Antibody mutations against a bacterial 2Fe-2S ferredoxin-type domain

The target is a 2Fe-2S ferredoxin-type domain-containing protein from Pseudomonadota. Its site is a stretch of strand and loop, rich in threonine, with hydrophobic and charged side chains among the polar ones.

Target sequence: MSITLTTDSGKYQVSTQDSSLLDTLERTGHQIEYQCRQGYCGACRTTLSSGTVTYTTEPLAAVAAGSILPCCCKADSDITLAVIATTTVSA

Starting antibody Fv: VH: EVKLVESGGGLVQPGGSLKLSCATSGFTFSDQMMYWVRQNSEKRLEWVAFINDSGDEIFYADIVKGRFTISRDNAKNTLYLQMSRLKSEDTAMYYCTRLRIKVDASIGTIQYFQDWGQGTLVTVSA VL: DIQMTQTTSSLSASLGDRVTISCRASQDVGDRLNWYQQKPDGTVKLLIFYASRLASGVPSRFSGSGSGTDYSLTISNLEQEDIATYFCQQYYKYPYTFGGGTKLEIL

Modelled complex:
């Protein structure tokens, strides 16, 4: 069974080859602001509207309830993120 | 069938060194955050050291900082703890553990030590 | 550091009893509190996470409750396999600390 990422722009397949949810978002045409890609700064904060993510590194930046750091986690189930794509993605 | 198997414990004199190993199987080790947790002679549990999936984020408890080094070999699915300048207070059962940090949209942040090995005993005695 | 206190170090009870194990944090931990079971052979497993949620495979006779600084683990209808030491652990603020443990013995 594949994992589906739903955003404000549509539905996308999560690849097992994505190293983080940030990579999934960038591959699918979403531009996410970040400074460190390692959870130190919190700039990649994104709202998780449904589903579950699992972190692969401990986030050091303060994160509000309902928010995640895509640079540090992977989808654990079908998820919905409150983001919009800014470009058309070619695979 | 997650398995965590610690080894390398033993009896050492104060000032001595030991290297602990934790062989893992049943999960993708290279994606996991790992901890060493110890249980002292008073049965209190204390965290010792943390390492993230790639090994580029590492934390130590203050009481071991500068003396212990945590490391991992993702190709061998093995976690390590190099202990130096051992003190009698370091006498404990050392557990290798898998830390899970999750965020669920409905309940928020979830964090726990999901899997524990059987432990390896380190005794520091004159 | 947040101090986790389990004032009762040892409890005795009979099979079928209901027991409650208390854990007090030195400050509000916002339900970021787990319970672990350590069997006499040293084996440790997660019982409760997020103050009140059962871990996978844990019998429903275990329950967690509390909020703020005061938390409890309740075991109803005690069984022989429940002989163990029970530890609370907070993950609200680094360093993540454990209570001193409560040893449960069956009479």
């Amino acid at each position: 069974m594949s994992i589906t990422l739903t955003t404000d722009s549509g539905k996308y397949q999560v690849s097992t080859q994505d190293s983080s949810l940030l990579d999934t978002l960038e591959r699918t045409g979403h531009q996410i602001e970040y400074q460190c890609r390692q959870g130190y700064c919190g700039a990649c904060r994104t709202t998780l509207s449904s589903g579950t993510v699992t972190y692969t590194t401990e986030p050091l930046a303060a994160v509000a309830a309902g928010s995640i750091l895509p640079c540090c986690c992977k989808a654990d189930s079908d998820i919905t993120l409150a983001v919009i794509a800014t470009t058309t993605v070619s695979a | 069938e997650v398995k965590l198997v610690e080894s390398g414990g033993g009896l050492v004199q104060p000032g001595g060194s030991l290297k602990l190993s934790c062989a893992t199987s049943g999960f993708t080790f290279s994606d996991q955050m790992m901890y060493w947790v110890r249980q002292n002679s008073e049965k209190r549990l204390e965290w010792v050291a943390f390492i993230n999936d790639s090994g580029d984020e590492i934390f130590y408890a203050d009481i071991v900082k500068g003396r212990f080094t945590i490391s991992r070999d993702n190709a061998k699915n093995t976690l390590y703890l190099q202990m130096s300048r051992l003190k009698s207070e370091d006498t404990a059962m050392y557990y290798c553990t898998r830390l899970r940090i999750k965020v669920d949209a409905s309940i928020g942040t979830i964090q726990y030590f999901q899997d524990w090995g059987q432990g390896t005993l380190v005794t520091v005695s004159a | 550091d947040i101090q986790m206190t389990q004032t009762t170090s040892s409890l005795s009870a009979s099979l079928g009893d209901r027991v409650t194990i208390s854990c007090r944090a030195s400050q509000d931990v916002g339900d970021r509190l787990n319970w672990y079971q350590q069997k006499p052979d040293g084996t440790v497993k997660l019982l409760i996470f997020y103050a009140s949620r059962l871990a996978s495979g844990v019998p429903s006779r275990f329950s967690g409750s509390g909020s703020g600084t005061d938390y409890s683990l309740t075991i109803s209808n005690l069984e022989q396999e429940d002989i163990a030491t029970y530890f609370c652990q907070q993950y609200y603020k680094y360093p993540y600390t454990f209570g001193g443990g409560t040893k449960l013995e069956i009479l």

The structures and binding effects described here, however plausible, are computed rather than measured. Numbering is sequential along each chain. Antibody residues are marked VH or VL, and unmarked residues belong to the target. The starting antibody is the first lead.

1. VH Asp31 forms a salt bridge with Lys74, VH Arg100 grazes Thr54, and VL Tyr96 hydrogen-bonds to Glu58. Would a design with VH D31K, VH R100Y and VL Y96F be preferred over the current lead? Prediction: No, the lead binds far better. No reliable pose emerges. Placing lysine against Lys74 and removing the hydroxyl that meets Glu58 could both contribute.

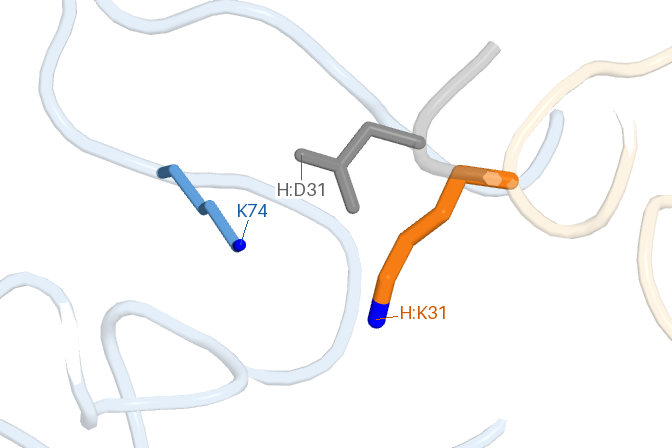
VH D31K beside Lys74, with the old side chain gray, the new one orange and target residues blue, as in all close-ups. Dashes in these pictures mark polar contacts in a single prediction; some don't hold up in repeat predictions, and the text doesn't count them.

2. VH Phe50 packs against Glu58, while VH Ile101 pairs backbones with Tyr55 and touches Tyr55 and Glu58. How would you describe the impact of VH F50G with VH I101V? Prediction: Negligible, most likely. Both positions lose Glu58, but VH Val101 keeps its hold on Tyr55. A new hydrogen bond from VH Tyr35 to Glu58 may compensate.

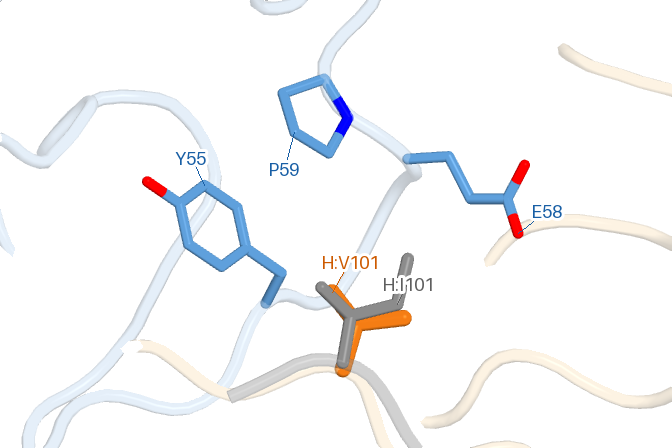
VH I101V with Tyr55, Glu58 and Pro59.

3. VH Asp53 rests on Thr56, making a backbone hydrogen bond and a second one besides, and VH Asp104 hydrogen-bonds to Thr52. Would VH D53N with VH D104K hurt binding? Prediction: No, it should help, and this becomes the current lead. VH Asn53 keeps the packing and backbone bond, while VH Lys104 only brushes Leu48, Gly51 and Thr52. With two hydrogen bonds gone, the contacts do not explain the gain.

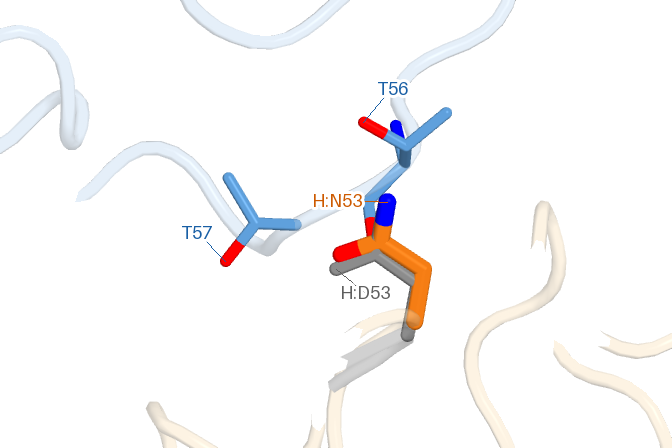
VH D53N with Thr56 and Thr57.

4. VH Asn53 sits on Thr56, and VH Lys102 lies across Thr52 and Thr54, forming a salt bridge with Asp76. Would VH N53T with VH K102R give a stronger or weaker binder? Prediction: Weaker. Both replacements keep those contacts, and VH Thr53 adds a bond to the Thr56 backbone. VH Met33 slips off Glu58, but the cause remains unclear.

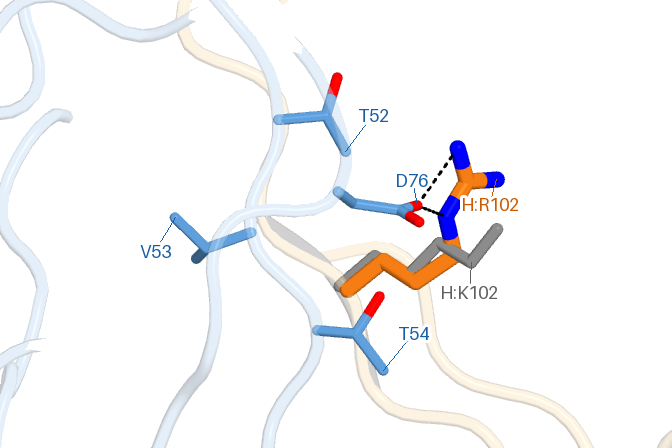
VH K102R with Thr52, Val53, Thr54 and Asp76.

5. VH Phe50 now just reaches Glu58, while VH Asn52 touches and hydrogen-bonds to Thr57. How do VH F50L and VH N52H affect the thermodynamic favourability of binding? Prediction: It falls sharply. The complex cannot be modelled with confidence. Since position 50 tolerated glycine, suspicion falls on histidine, whose ring may not fit where asparagine meets Thr57.

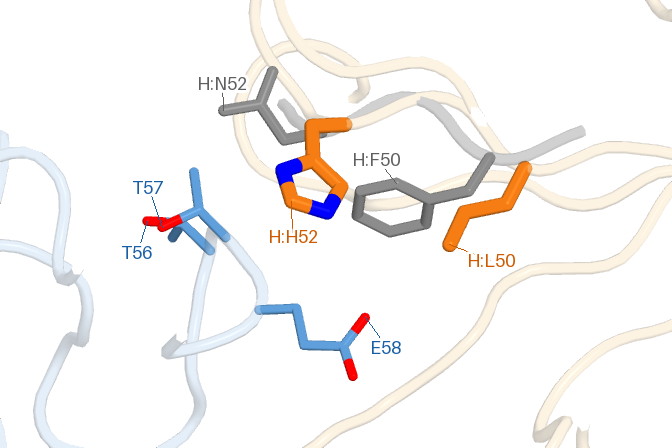
VH N52H and VH F50L with Thr56, Thr57 and Glu58.

6. VH Asp31 pairs with Lys74, and VH Ala105 nestles against Leu48 and Ser50, bonding backbone to backbone with Gly51. Is there any benefit from VH D31N with VH A105G? Prediction: None, the pair is a serious liability. No dependable pose is found. Asparagine lacks the charge for a salt bridge, and glycine lacks the methyl for packing, so either may be responsible.

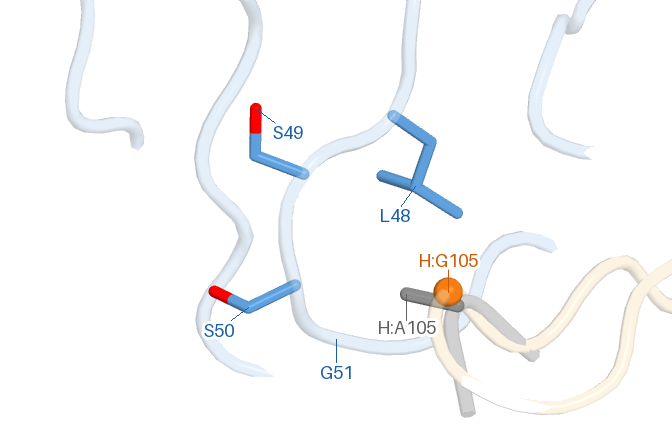
VH A105G with Leu48, Ser49, Ser50 and Gly51.

7. VH Ile101 pairs backbones with Tyr55, VL Tyr94 skims Glu58, and VL Tyr96 hydrogen-bonds to it. Would VH I101P, VL Y94I and VL Y96R together be preferred for engaging the target? Prediction: No, the current lead binds far better. The pose becomes uncertain. Proline has no backbone NH and restricts the chain, so it plausibly disrupts the pairing with Tyr55.

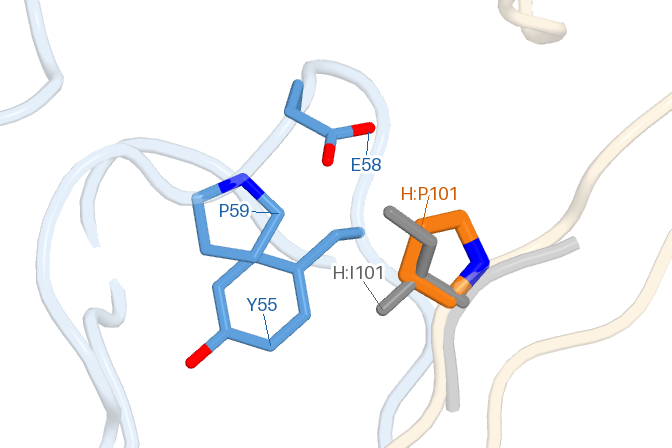
VH I101P with Tyr55, Glu58 and Pro59.

8. VH Asp31 meets Lys74, while VH Val103 pairs backbones with Val53 and packs against Val53, Tyr55 and Ile68. What is the impact of VH D31E with VH V103F? Prediction: Negative, most likely. The salt bridge and backbone bond survive, and VH Ile101 gains Pro59. However, VH Phe103 packs on Leu48, Gly66 and Ile68, leaving Val53 and Tyr55. The ring may be too large for valine's niche.

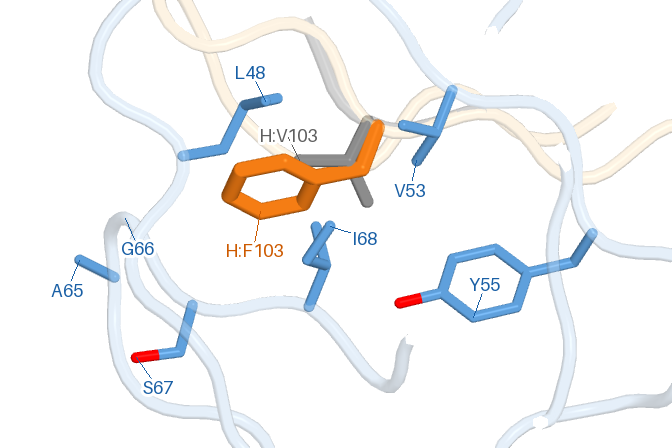
VH V103F with Leu48, Val53, Tyr55, Gly66 and Ile68.

9. VH Met33 lies along Tyr55, Thr56, Thr57 and Glu58, whereas VH Asp56 hardly reaches Gln38. Would VH M33Y with VH D56H hurt binding? Prediction: Yes, badly. No convincing pose results. A rigid ring probably cannot follow this stretch as flexible methionine does, although the histidine may share the blame.

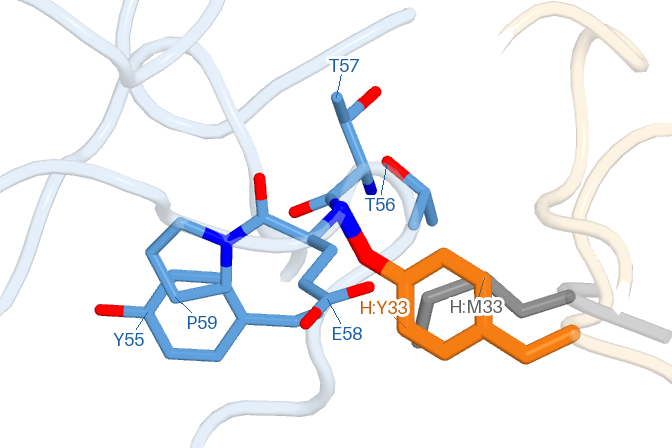
VH M33Y with the stretch from Tyr55 to Pro59.

10. VH Asp56 grazes Gln38, and VH Lys104 lightly touches Leu48, Gly51 and Thr52. Would you call a design with VH D56G and VH K104D stronger or weaker? Prediction: Neither, it is comparable. VH Gly56 makes no lasting contact, and VH Asp104 recovers the hydrogen bond to Thr52. Neither position seems decisive, unless their effects cancel.

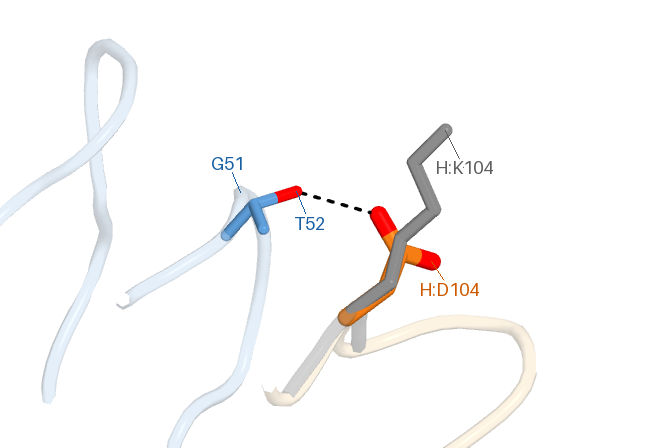
VH K104D with Gly51 and Thr52.

11. VH Asn53 rests on Thr56, and VH Glu57 hydrogen-bonds to Thr57 and the Glu58 backbone. What do VH N53Y and VH E57Q do to the favourability of binding? Prediction: It goes up, making this the current lead. VH Tyr53 keeps the Thr56 contacts. VH Gln57 retains the Glu58 bond, trades the Thr57 bond for packing on both residues, and VL Tyr96 also packs on Glu58. Removing a negative charge beside Glu58 may ease repulsion, though neither mutation is tested alone.

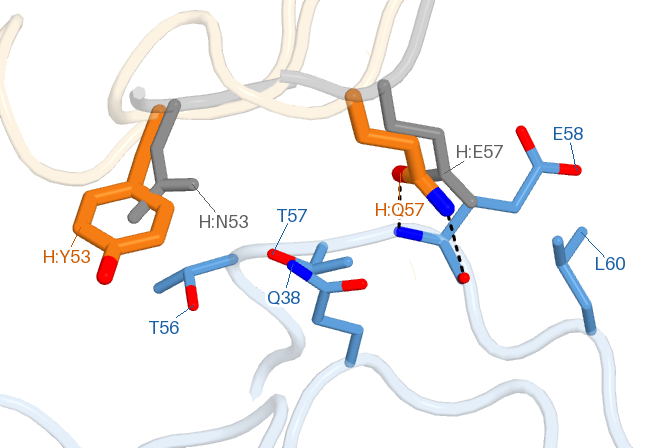
VH E57Q and VH N53Y with Gln38, Thr56, Thr57, Glu58 and Leu60.

12. VH Asp31 pairs with Lys74, VH Tyr53 sits on Thr56, and VL Tyr96 touches and hydrogen-bonds to Glu58. Is anything gained from VH D31E, VH Y53G and VL Y96R? Prediction: No benefit, no harm. VH Glu31 keeps its salt bridge, VL Arg96 forms one with Glu58, and VH Gly53 retains only the backbone bond. The new charge pair may offset lost packing, including that on Thr56 and Thr57.

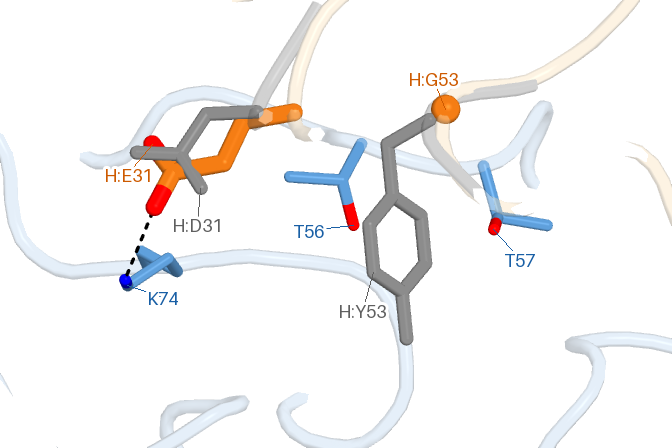
VH D31E and VH Y53G with Thr56, Thr57 and Lys74.

13. VH Asp56 skims Gln38, while VH Ala105 packs on Leu48 and Ser50 and bonds to Gly51. Would VH D56Y with VH A105G be preferred over the current lead? Prediction: No, the lead binds far better. VH Tyr56 only brushes Arg37 and Gln38, and contacts shift elsewhere. VH Gly105 keeps the backbone bond but loses its packing. Both designs with this glycine fare badly, suggesting that the methyl matters.

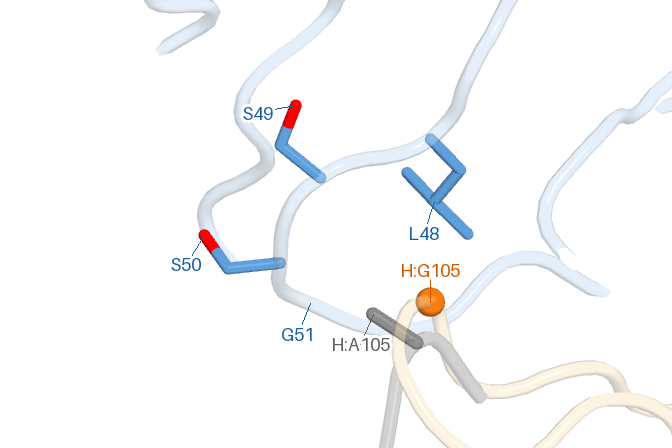
VH A105G with the stretch from Leu48 to Gly51.

14. VH Lys102 covers Thr52 and Thr54 and pairs with Asp76, while VL Tyr94 grazes Glu58. How would you describe the impact of VH K102Y with VL Y94H? Prediction: Probably negligible. VH Tyr102 still covers both threonines, VL His94 remains marginal, and VH Tyr35 bonds to Glu58. The Asp76 salt bridge is lost and appears dispensable here.

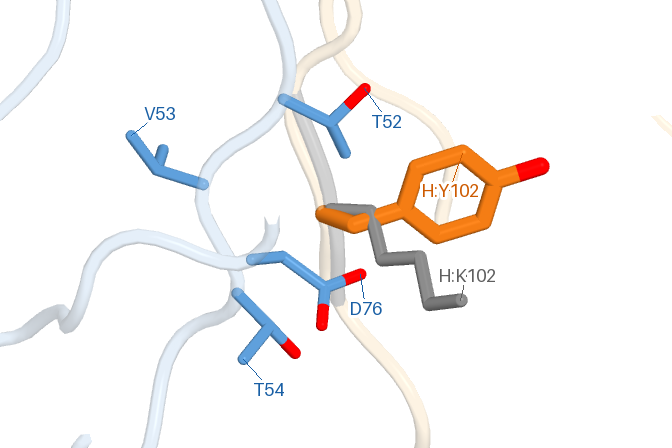
VH K102Y with Thr52, Val53, Thr54 and Asp76.

15. VH Met33 spans Tyr55 to Glu58, and VH Gln57 packs on Thr57 and Glu58, bonding to the latter's backbone. Would VH M33H with VH Q57S hurt binding? Prediction: Yes, severely. No trustworthy pose emerges. A ring at position 33 again accompanies a large loss, though serine may also be too short to replace glutamine.

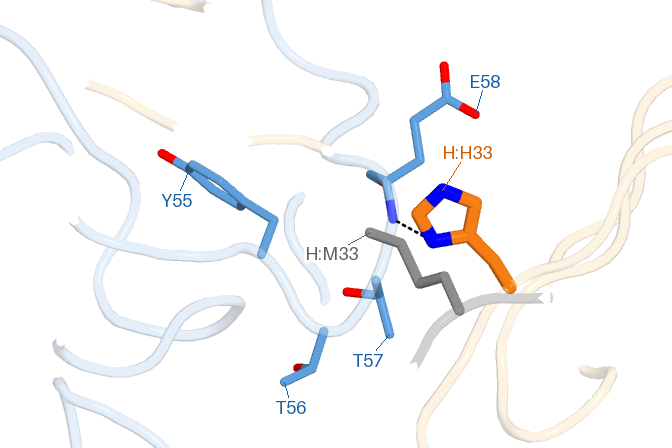
VH M33H with Tyr55, Thr56, Thr57 and Glu58.

16. VH Lys104 leans on Thr52, VL Tyr94 barely reaches Glu58, and VL Tyr96 packs against it with a hydrogen bond. Would VH K104D, VL Y94R and VL Y96R make a stronger or weaker binder? Prediction: Stronger, and this becomes the current lead. Both arginines form salt bridges with Glu58, VH Asp104 bonds to Thr52, and VH Ile101 gains Pro59, while VH Met33 and VH Val103 shed some packing. The paired positive charges are a plausible cause, though no design isolates them.

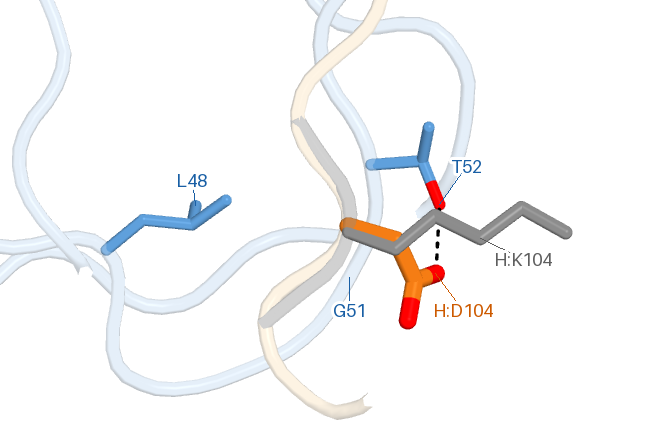
VH K104D with Leu48, Gly51 and Thr52.

17. VH Phe59 packs on Glu58 and Leu60, while VH Ile101 pairs backbones with Tyr55 and touches Tyr55, Glu58 and Pro59. How do VH F59I and VH I101Y affect the favourability of binding? Prediction: It is essentially unchanged. VH Tyr101 preserves those contacts, but VH Ile59 only grazes Leu60. VL Arg94 may make up the difference by reaching Leu60 and the Pro59 backbone.

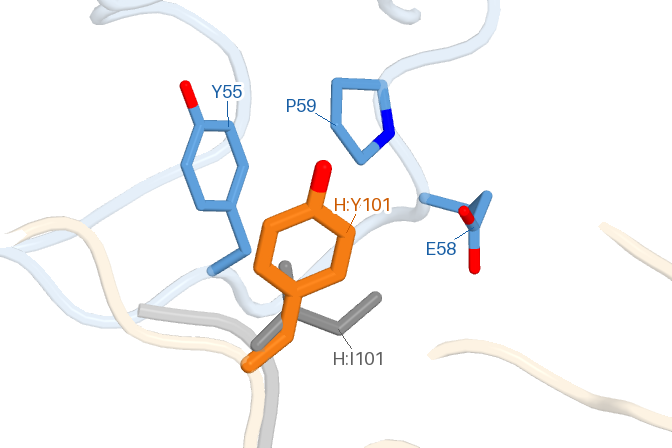
VH I101Y with Tyr55, Glu58 and Pro59.

The best overall is design 16, which has a confidently modelled interface and is predicted to bind far better than the start. It carries VH D53Y, VH E57Q, VL Y94R and VL Y96R, with VH Asp104 restored.

Final sequence: VH: EVKLVESGGGLVQPGGSLKLSCATSGFTFSDQMMYWVRQNSEKRLEWVAFINYSGDQIFYADIVKGRFTISRDNAKNTLYLQMSRLKSEDTAMYYCTRLRIKVDASIGTIQYFQDWGQGTLVTVSA VL: DIQMTQTTSSLSASLGDRVTISCRASQDVGDRLNWYQQKPDGTVKLLIFYASRLASGVPSRFSGSGSGTDYSLTISNLEQEDIATYFCQQYYKRPRTFGGGTKLEIL

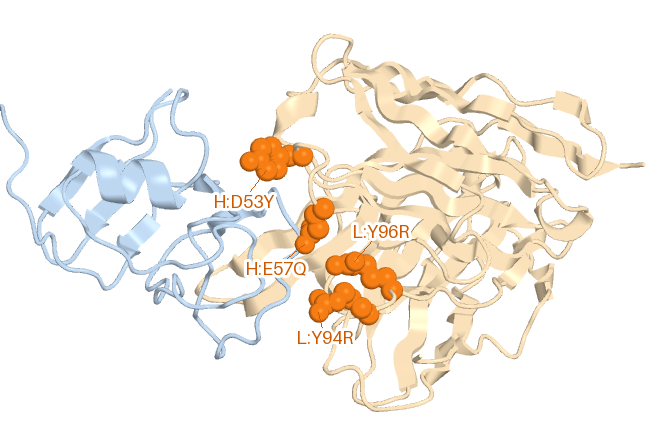
The final complex, with the target pale blue, the antibody pale orange and side chains that differ from the start as orange spheres.

What does this target want? Since mutations always come in groups, each preference is an inference. The predictions favor backbone pairing from VH positions 53, 101, 103 and 105 to Thr56, Tyr55, Val53 and Gly51, respectively. Position 101 accepts isoleucine, valine or tyrosine, while the side chains favored at 103 and 105 are the compact valine and alanine. Along Tyr55 to Thr57, they favor flexible VH Met33, hydrogen-bonding VH Asn52 and, in the best design, VH Tyr53.

Charge should complement the site: an acid at VH position 31 for Lys74, and arginines at VL positions 94 and 96 for Glu58, with neutral VH Gln57 alongside. VH positions 50, 59, 102 and 104 allow some variation. The predictions argue against losing the acid at VH position 31, rings at VH positions 33, 52 or 103, proline at VH position 101 and glycine at VH position 105.